# Tuning a nanobody against a DUF3343 protein

The surface this nanobody covers is made mostly of β-strands and the loops beside them, including the target's N-terminal stretch, and it mixes hydrophobic and charged side chains. The target is a DUF3343 domain-containing protein from Eubacteriales.

Target sequence: MERTEFYVISFENTHSAMEAQKILRPRYSITVIPTLREVSQSCGISVMLPPMDQQEAITAANSLGMEKGMFQLYFAKGDKNHRQVEAIQI

Starting nanobody: QVQLVESGGGLVQAGGSLRLSCAASGINFIFSNMAWYRQDPGKQRALVARITNEGETLYDDSVKGRFTISRDNAKNTVHLQMNSLKPEDTAVYYCNALDLEDLEFYWGQGTQVTVSS

Co-folded model of the target and the binder:
Amino acid sequence: MERTEFYVISFENTHSAMEAQKILRPRYSITVIPTLREVSQSCGISVMLPPMDQQEAITAANSLGMEKGMFQLYFAKGDKNHRQVEAIQI
Amino acid sequence: QVQLVESGGGLVQAGGSLRLSCAASGINFIFSNMAWYRQDPGKQRALVARITNEGETLYDDSVKGRFTISRDNAKNTVHLQMNSLKPEDTAVYYCNALDLEDLEFYWGQGTQVTVSS
């Protein structure tokens, strides 16, 4: 059983999160999740990306066409008890 | 303990069909997104098809119209009906689950699909 690693996008506000969902859903197997507690200062919902490497995740995030301040890409690793989250510069 | 057990792989002639099955245990199946991935030697696993806990499907462009993903929540199984198979569909196919309660991905051991010309 593999430890879970995933990319997740958080958003400045709920409008941006909803728009991102509409943009990404036709192309990616996204999952809407509550924003991870390790992520601060964003709205309460985030978009979890399907398994992919960093370049693919950066491409997905950039496809949003949003201002940099409206979203942030993170890499999460570890299990539900010991998760670490790292911001990914785009 | 989560287990995903694939079955239904094998050798088939081009143009033929196979039905892959994945039996899941140890997860809350109705609150999981299920998927099939394929892996070619030396490459990363690639999404073939996904079905959400609510029944929404997504397919890779190369399999649209030929493959159908479905789930049976009463039996905790997910299936991939593979029609009009081509030699390029040859790969190891993996069942994948995302448990929405713990945000963890789970993987099966894989089943070989070989399509001869």

Residues are numbered sequentially along each chain, not by an antibody scheme. The structures and binding effects here are all computed, so read them as plausible estimates rather than measurements.

At the start, the nanobody's third binding loop, CDR3, reaches target residues including Thr4, Ile33, Met48, Pro51 and Lys80. CDR2 lies against the target's Tyr28 and Ser29, while the framework meets its Pro51 and Asp53. Each variant mutates the best nanobody so far, called the parent, and is compared with it.

## 1. Positions 50, 58 and 103

Mutating arginine 50 to glutamate, leucine 58 to methionine and leucine 103 to phenylalanine gives a variant that ranks worse. In the parent, Arg50 and Leu58 rest on target Ser29, and Leu103 on target Ile33. The variant cannot be placed reliably on the target, so it is unclear whether the charge reversal or the altered shapes matter more. The starting design remains the parent.

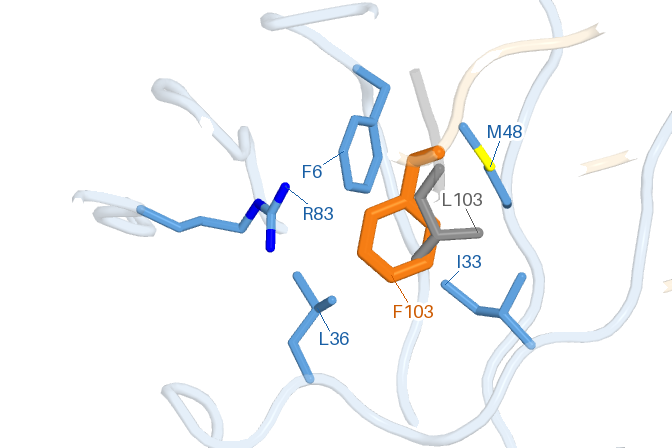
Leucine 103 to phenylalanine, with the old side chain in gray, the new one in orange, and target residues including Phe6, Ile33 and Met48 in blue. The close-ups each come from a single predicted structure, whose polar contacts are dashed; the description keeps to bonds found in a majority of the models.

## 2. Position 102

With aspartate 102 to asparagine, the modelled interaction gets stronger. Asp102 simply leans on target Lys80. Asn102 keeps that contact and adds a hydrogen bond to the lysine, while its backbone bonds to target Arg83. An acid might seem the natural partner for these basic residues, but the neutral amide, which both donates and accepts hydrogen bonds, appears to fit better. This variant becomes the parent.

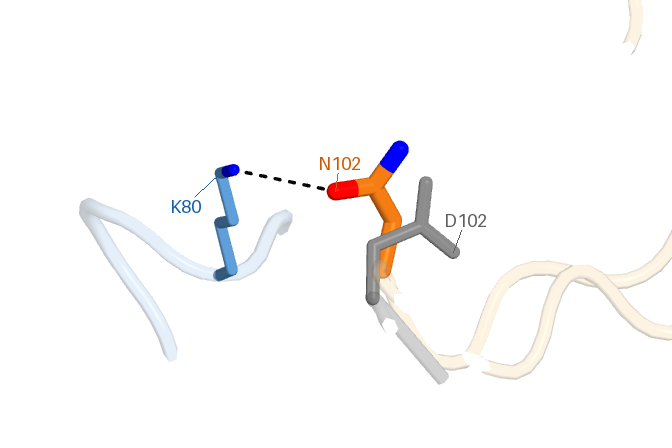
Aspartate 102 to asparagine, beside target Lys80.

## 3. Positions 102, 104 and 105

Asparagine 102 to aspartate, glutamate 104 to isoleucine and phenylalanine 105 to tryptophan together rank better, and all three carry forward. Asp102 gives up target Lys80 but keeps the backbone bond to Arg83. Ile104 sits on target Thr4, as the glutamate did.

Trp105 covers target Pro50 as well as Met48 and Pro51. Backbone hydrogen bonds also form between Trp105 and target Arg3, and between framework Trp107 and target Met1. This strand-like pairing may explain the gain, though no single mutation can take the credit.

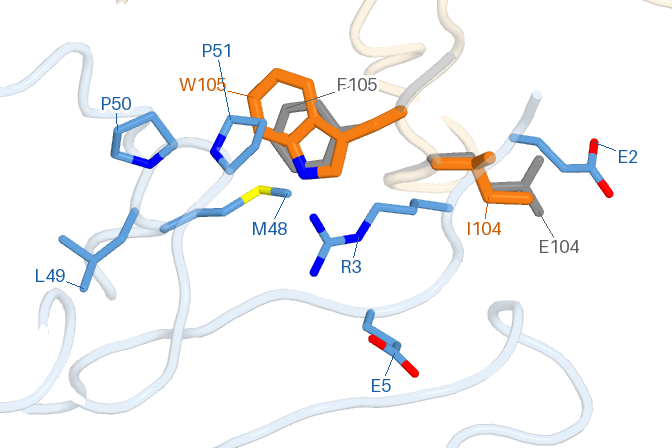
Phenylalanine 105 to tryptophan and glutamate 104 to isoleucine, with target Glu2, Arg3, Met48, Pro50 and Pro51.

## 4. Positions 103, 105 and 106

Combining leucine 103 to isoleucine, tryptophan 105 to phenylalanine and tyrosine 106 to phenylalanine is predicted to be severely damaging. No dependable binding arrangement emerges, and the parent stays. Its Leu103 nestles against target Phe6, Ile33 and Met48. Isoleucine branches closer to the backbone and may fit that hydrophobic patch poorly, although the aromatic swaps could contribute.

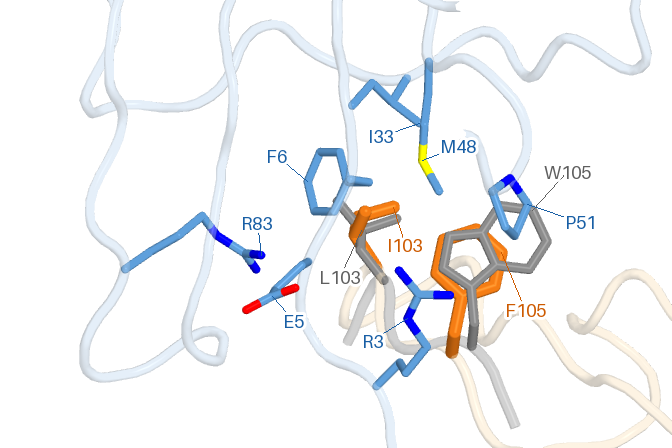
Tryptophan 105 to phenylalanine and leucine 103 to isoleucine, near target Phe6, Ile33, Met48 and Pro51.

## 5. Position 33

Asparagine 33 to aspartate, in CDR1, ranks worse and is dropped. Either side chain only grazes target Thr31, and the nanobody's Arg50 even gains a hydrogen bond to that threonine. The contacts do not explain the loss.

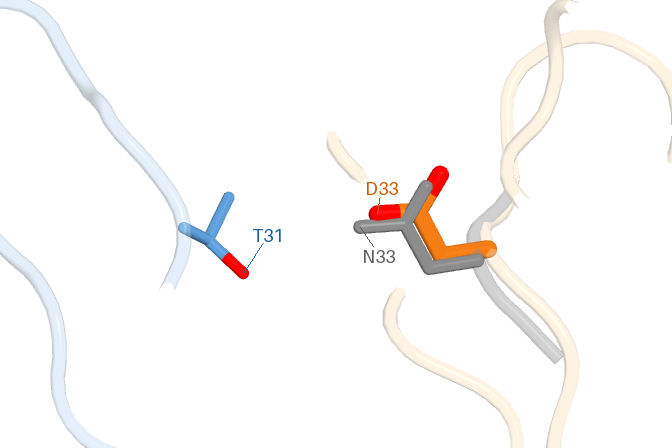
Asparagine 33 to aspartate, next to target Thr31.

## 6. Positions 58, 102 and 106

After leucine 58 to phenylalanine, aspartate 102 to tryptophan and tyrosine 106 to arginine, the modelled interaction gets weaker. Trp102 spreads over target Asp79, Lys80 and Asn81, and Arg106 forms a salt bridge with target Glu2, which the nanobody's Ile104 now also touches. Position 58, however, trades its contact with target Ser29 for a faint one with Arg25. The added contacts apparently do not repay the costs, and the parent is unchanged.

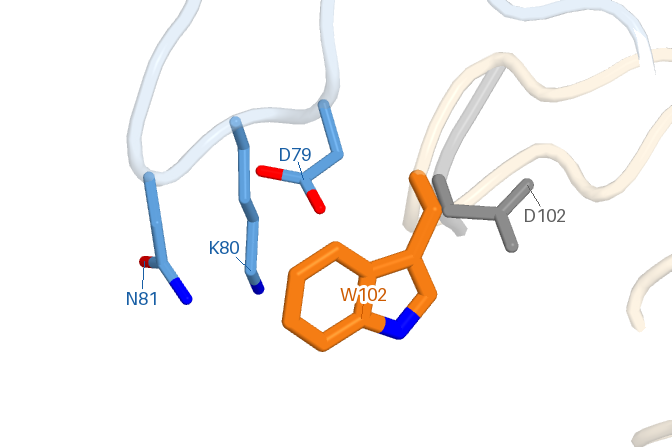
Aspartate 102 to tryptophan, with target Asp79, Lys80 and Asn81.

## 7. Positions 58, 100 and 103

The variant carrying leucine 58 to aspartate, leucine 100 to proline and leucine 103 to isoleucine ranks far worse and is discarded. Its position on the target is uncertain. The parent's Leu100 only brushes target Thr31, but proline could distort the CDR3 backbone. Ile103 also appears in a second badly ranked variant, which adds to the suspicion without isolating it.

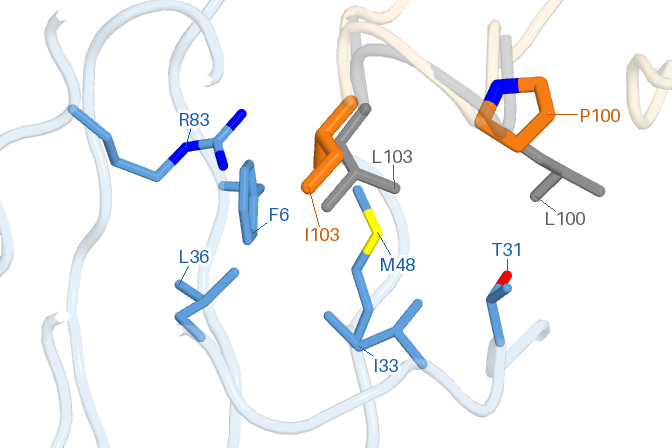
Leucine 103 to isoleucine and leucine 100 to proline, overlaid on the parent's pose near target Phe6, Thr31, Ile33 and Met48.

## 8. Position 104

On its own, isoleucine 104 to leucine is predicted to be damaging, so isoleucine stays. Both residues lie against target Thr4, leaving no lost contact to blame. One possibility is that β-branched isoleucine better supports the extended backbone that runs alongside the target's N-terminal strand.

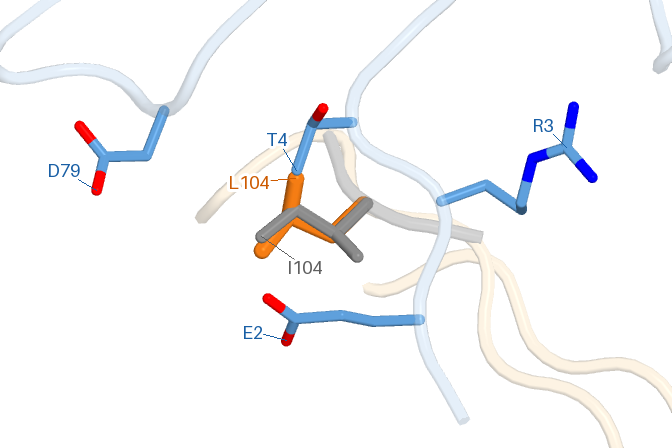
Isoleucine 104 to leucine, with target Glu2, Arg3, Thr4 and Asp79.

## 9. Position 106

Changing tyrosine 106 to lysine weakens the modelled interaction. Lysine keeps the contact with target Glu2 and adds a salt bridge, but the nanobody's Trp107 loses its backbone bond to target Met1, and CDR2 contacts shift around target Tyr28 and Ser29. A charge pair may be poor compensation for frayed backbone pairing. Tyrosine is retained.

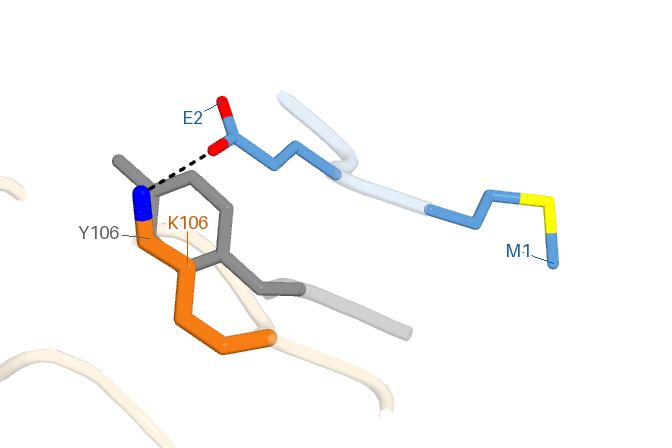
Tyrosine 106 to lysine, beside target Met1 and Glu2.

## 10. Positions 58, 100 and 101

Leucine 58 to phenylalanine, leucine 100 to tyrosine and glutamate 101 to aspartate rank far worse as a set, and none is kept. In the parent, Leu100 and Glu101 only skim target Thr31 and Lys80, respectively, yet the variant yields no trustworthy complex. Phe58 still allowed a defined complex in variant 6, so the CDR3 mutations are likelier causes, perhaps through loop shape.

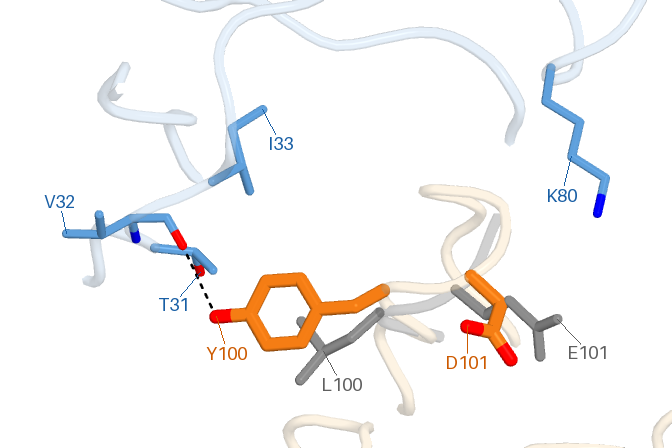
Leucine 100 to tyrosine and glutamate 101 to aspartate, near target Thr31, Val32, Ile33 and Lys80.

## 11. Positions 54, 102 and 105

Together, glutamate 54 to aspartate, aspartate 102 to asparagine and tryptophan 105 to phenylalanine are predicted to be advantageous, making this the new parent. The contacts show no clear reason. Position 54 has no lasting partner, position 102 keeps its backbone bond to target Arg83, and Phe105 preserves tryptophan's contacts with target Arg3, Met48, Pro50 and Pro51. Asparagine helped by itself in variant 2 and may be helping again.

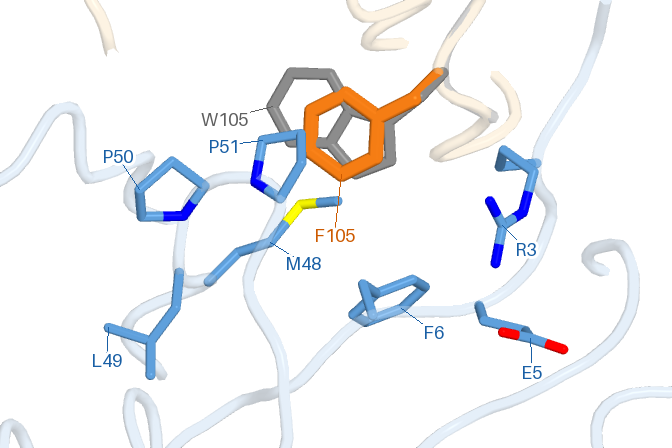
Tryptophan 105 to phenylalanine, among target Arg3, Met48, Pro50 and Pro51.

## 12. Position 54

Aspartate 54 to leucine is predicted to be tolerated, ranking about level with the parent. Neither residue engages the target steadily, which probably explains why swapping a charge for a hydrophobic group matters so little. The parent keeps Asp54.

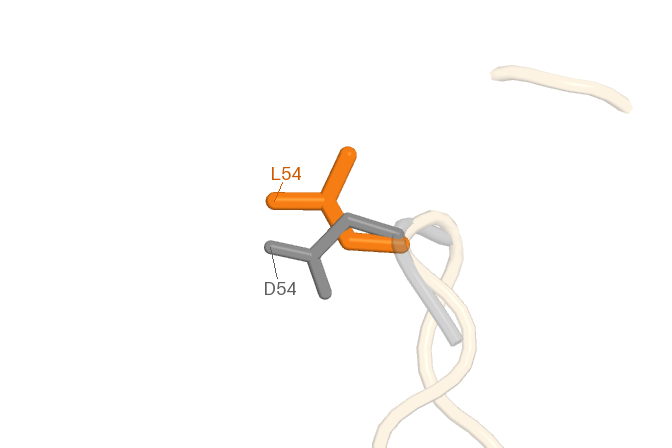
Aspartate 54 to leucine, with no target residue close enough to draw.

## 13. Positions 100, 102 and 103

With leucine 100 to tyrosine, asparagine 102 to tryptophan and leucine 103 to serine, the modelled interaction gets much weaker. The nanobody has no convincing placement, and the parent stands. Small, polar serine is unlikely to replace leucine against target Phe6, Ile33 and Met48, though the bulky newcomers may also disturb the loop.

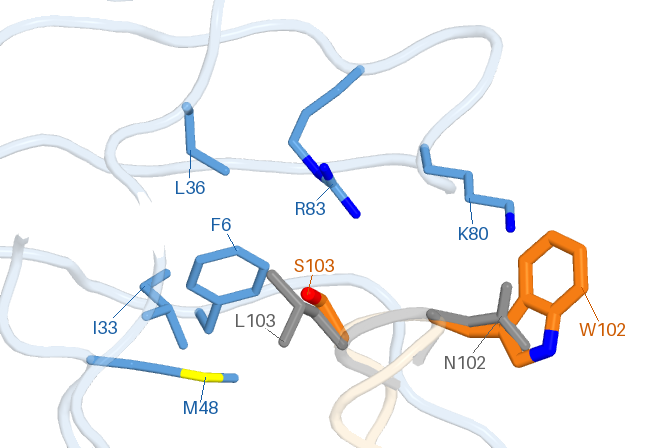
Leucine 103 to serine and asparagine 102 to tryptophan, overlaid on the parent's pose with target Phe6, Ile33, Met48, Lys80 and Arg83.

## 14. Positions 33, 98 and 105

Mutating asparagine 33 to tyrosine, leucine 98 to arginine and phenylalanine 105 to valine is predicted to be highly damaging, and the variant is set aside. Its bound geometry is unreliable, but in the parent both Leu98 and Phe105 press on target Met48. Arginine would bring a charge to that hydrophobic surface, and valine would cover less of it. Either could contribute, as could the larger residue in CDR1.

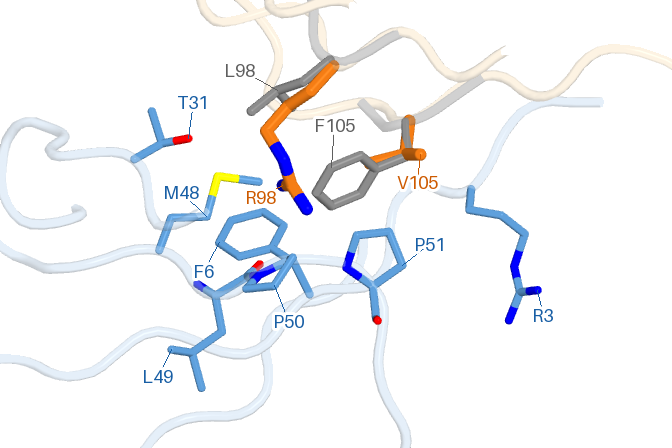
Phenylalanine 105 to valine and leucine 98 to arginine, overlaid on the parent's pose near target Thr31, Met48, Pro50 and Pro51.

## 15. Position 98

The single mutation leucine 98 to threonine ranks worse. Leucine spans target Thr31 and Met48, whereas the shorter, more polar threonine hardly reaches Met48. The nanobody's Phe105 picks up target Phe6, but this seems too little to replace the lost packing. Leucine stays.

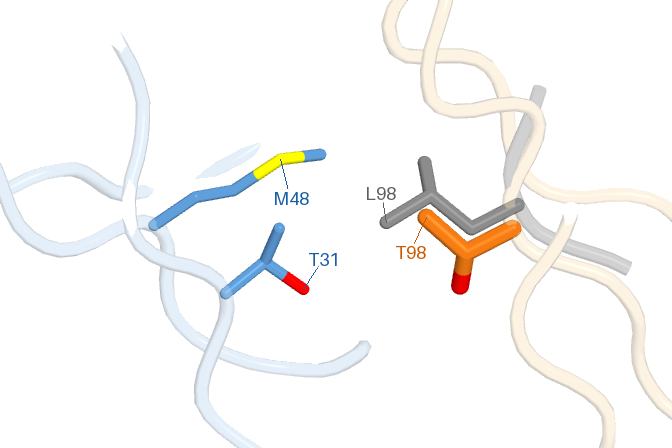
Leucine 98 to threonine, with target Thr31 and Met48.

## 16. Positions 28, 102 and 105

Asparagine 28 to aspartate, asparagine 102 to aspartate and phenylalanine 105 to tryptophan make the modelled interaction weaker and are not adopted. Position 28 has no stable target contact, and the other two keep their partners, so the contacts offer no explanation. The result does agree with variant 11 in favoring Asn102 with Phe105, although each comparison includes a third mutation.

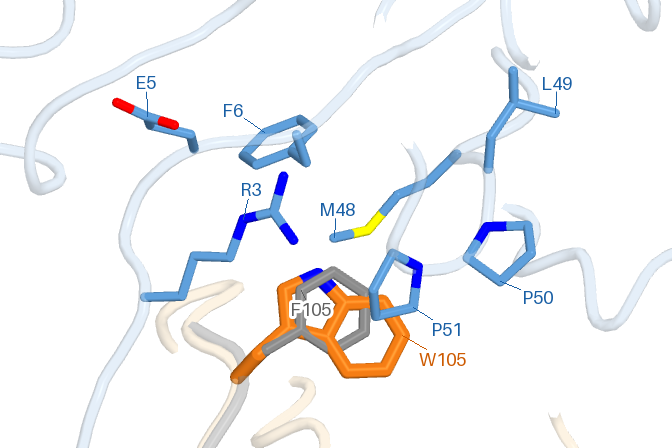
Phenylalanine 105 to tryptophan, among target Arg3, Met48, Pro50 and Pro51.

## 17. Positions 98, 102 and 106

A variant with leucine 98 to tyrosine, asparagine 102 to threonine and tyrosine 106 to asparagine ranks far worse, leaving the parent in place. How it would sit on the target is unresolved. Tyr98 may be too large for the space beside target Thr31 and Met48, and Asn106 may lose the packing against target Glu2, but the three effects cannot be separated.

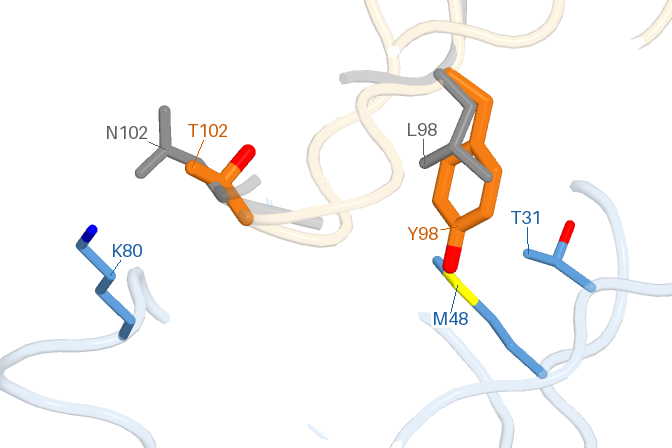
Leucine 98 to tyrosine and asparagine 102 to threonine, overlaid on the parent's pose with target Thr31, Met48 and Lys80.

## The resulting design

Variant 11 is the best overall. It ranks far better than the starting nanobody, and its interface is predicted with moderate confidence. The net mutations are glutamate 54 to aspartate, aspartate 102 to asparagine and glutamate 104 to isoleucine.

Final sequence: QVQLVESGGGLVQAGGSLRLSCAASGINFIFSNMAWYRQDPGKQRALVARITNDGETLYDDSVKGRFTISRDNAKNTVHLQMNSLKPEDTAVYYCNALDLENLIFYWGQGTQVTVSS

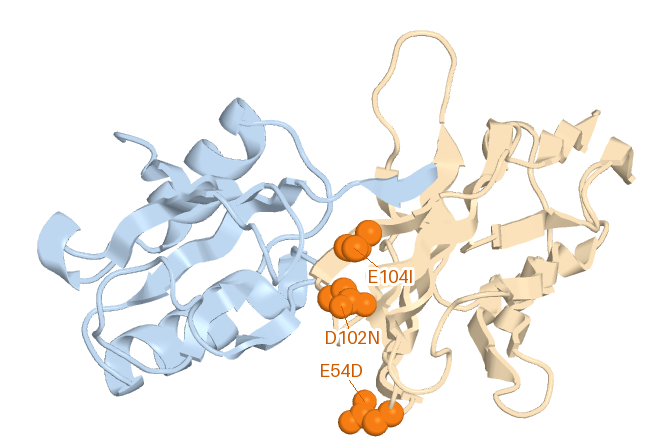
The final complex, with the target in pale blue, the nanobody in pale orange and the side chains that differ from the start as orange spheres.

## What this target wants from a binder

The predictions favor a CDR3 that covers the hydrophobic patch around target Met48. That means leucine at 98 against target Thr31 and Met48, leucine at 103 against target Phe6, Ile33 and Met48, and an aromatic ring at 105, probably best as phenylalanine, over target Met48, Pro50 and Pro51.

The better-ranked designs also pair with the target's N-terminal strand through the backbones of nanobody residues 105 and 107. Along this stretch, isoleucine is preferred to leucine at 104, and tyrosine to lysine at 106. At 102, near target Lys80 and Arg83, neutral asparagine is favored over aspartate, while position 54 accepts aspartate or leucine about equally.

The predictions argue against shortening Leu98 to threonine, placing aspartate at nanobody position 33, or trading Tyr106 for a salt bridge to target Glu2. Every variant that replaces the nanobody's Leu58, Leu100 or Leu103 also ranks worse, though always alongside other mutations. On this surface, added contacts appear to count for less than keeping the hydrophobic fit and backbone pairing intact.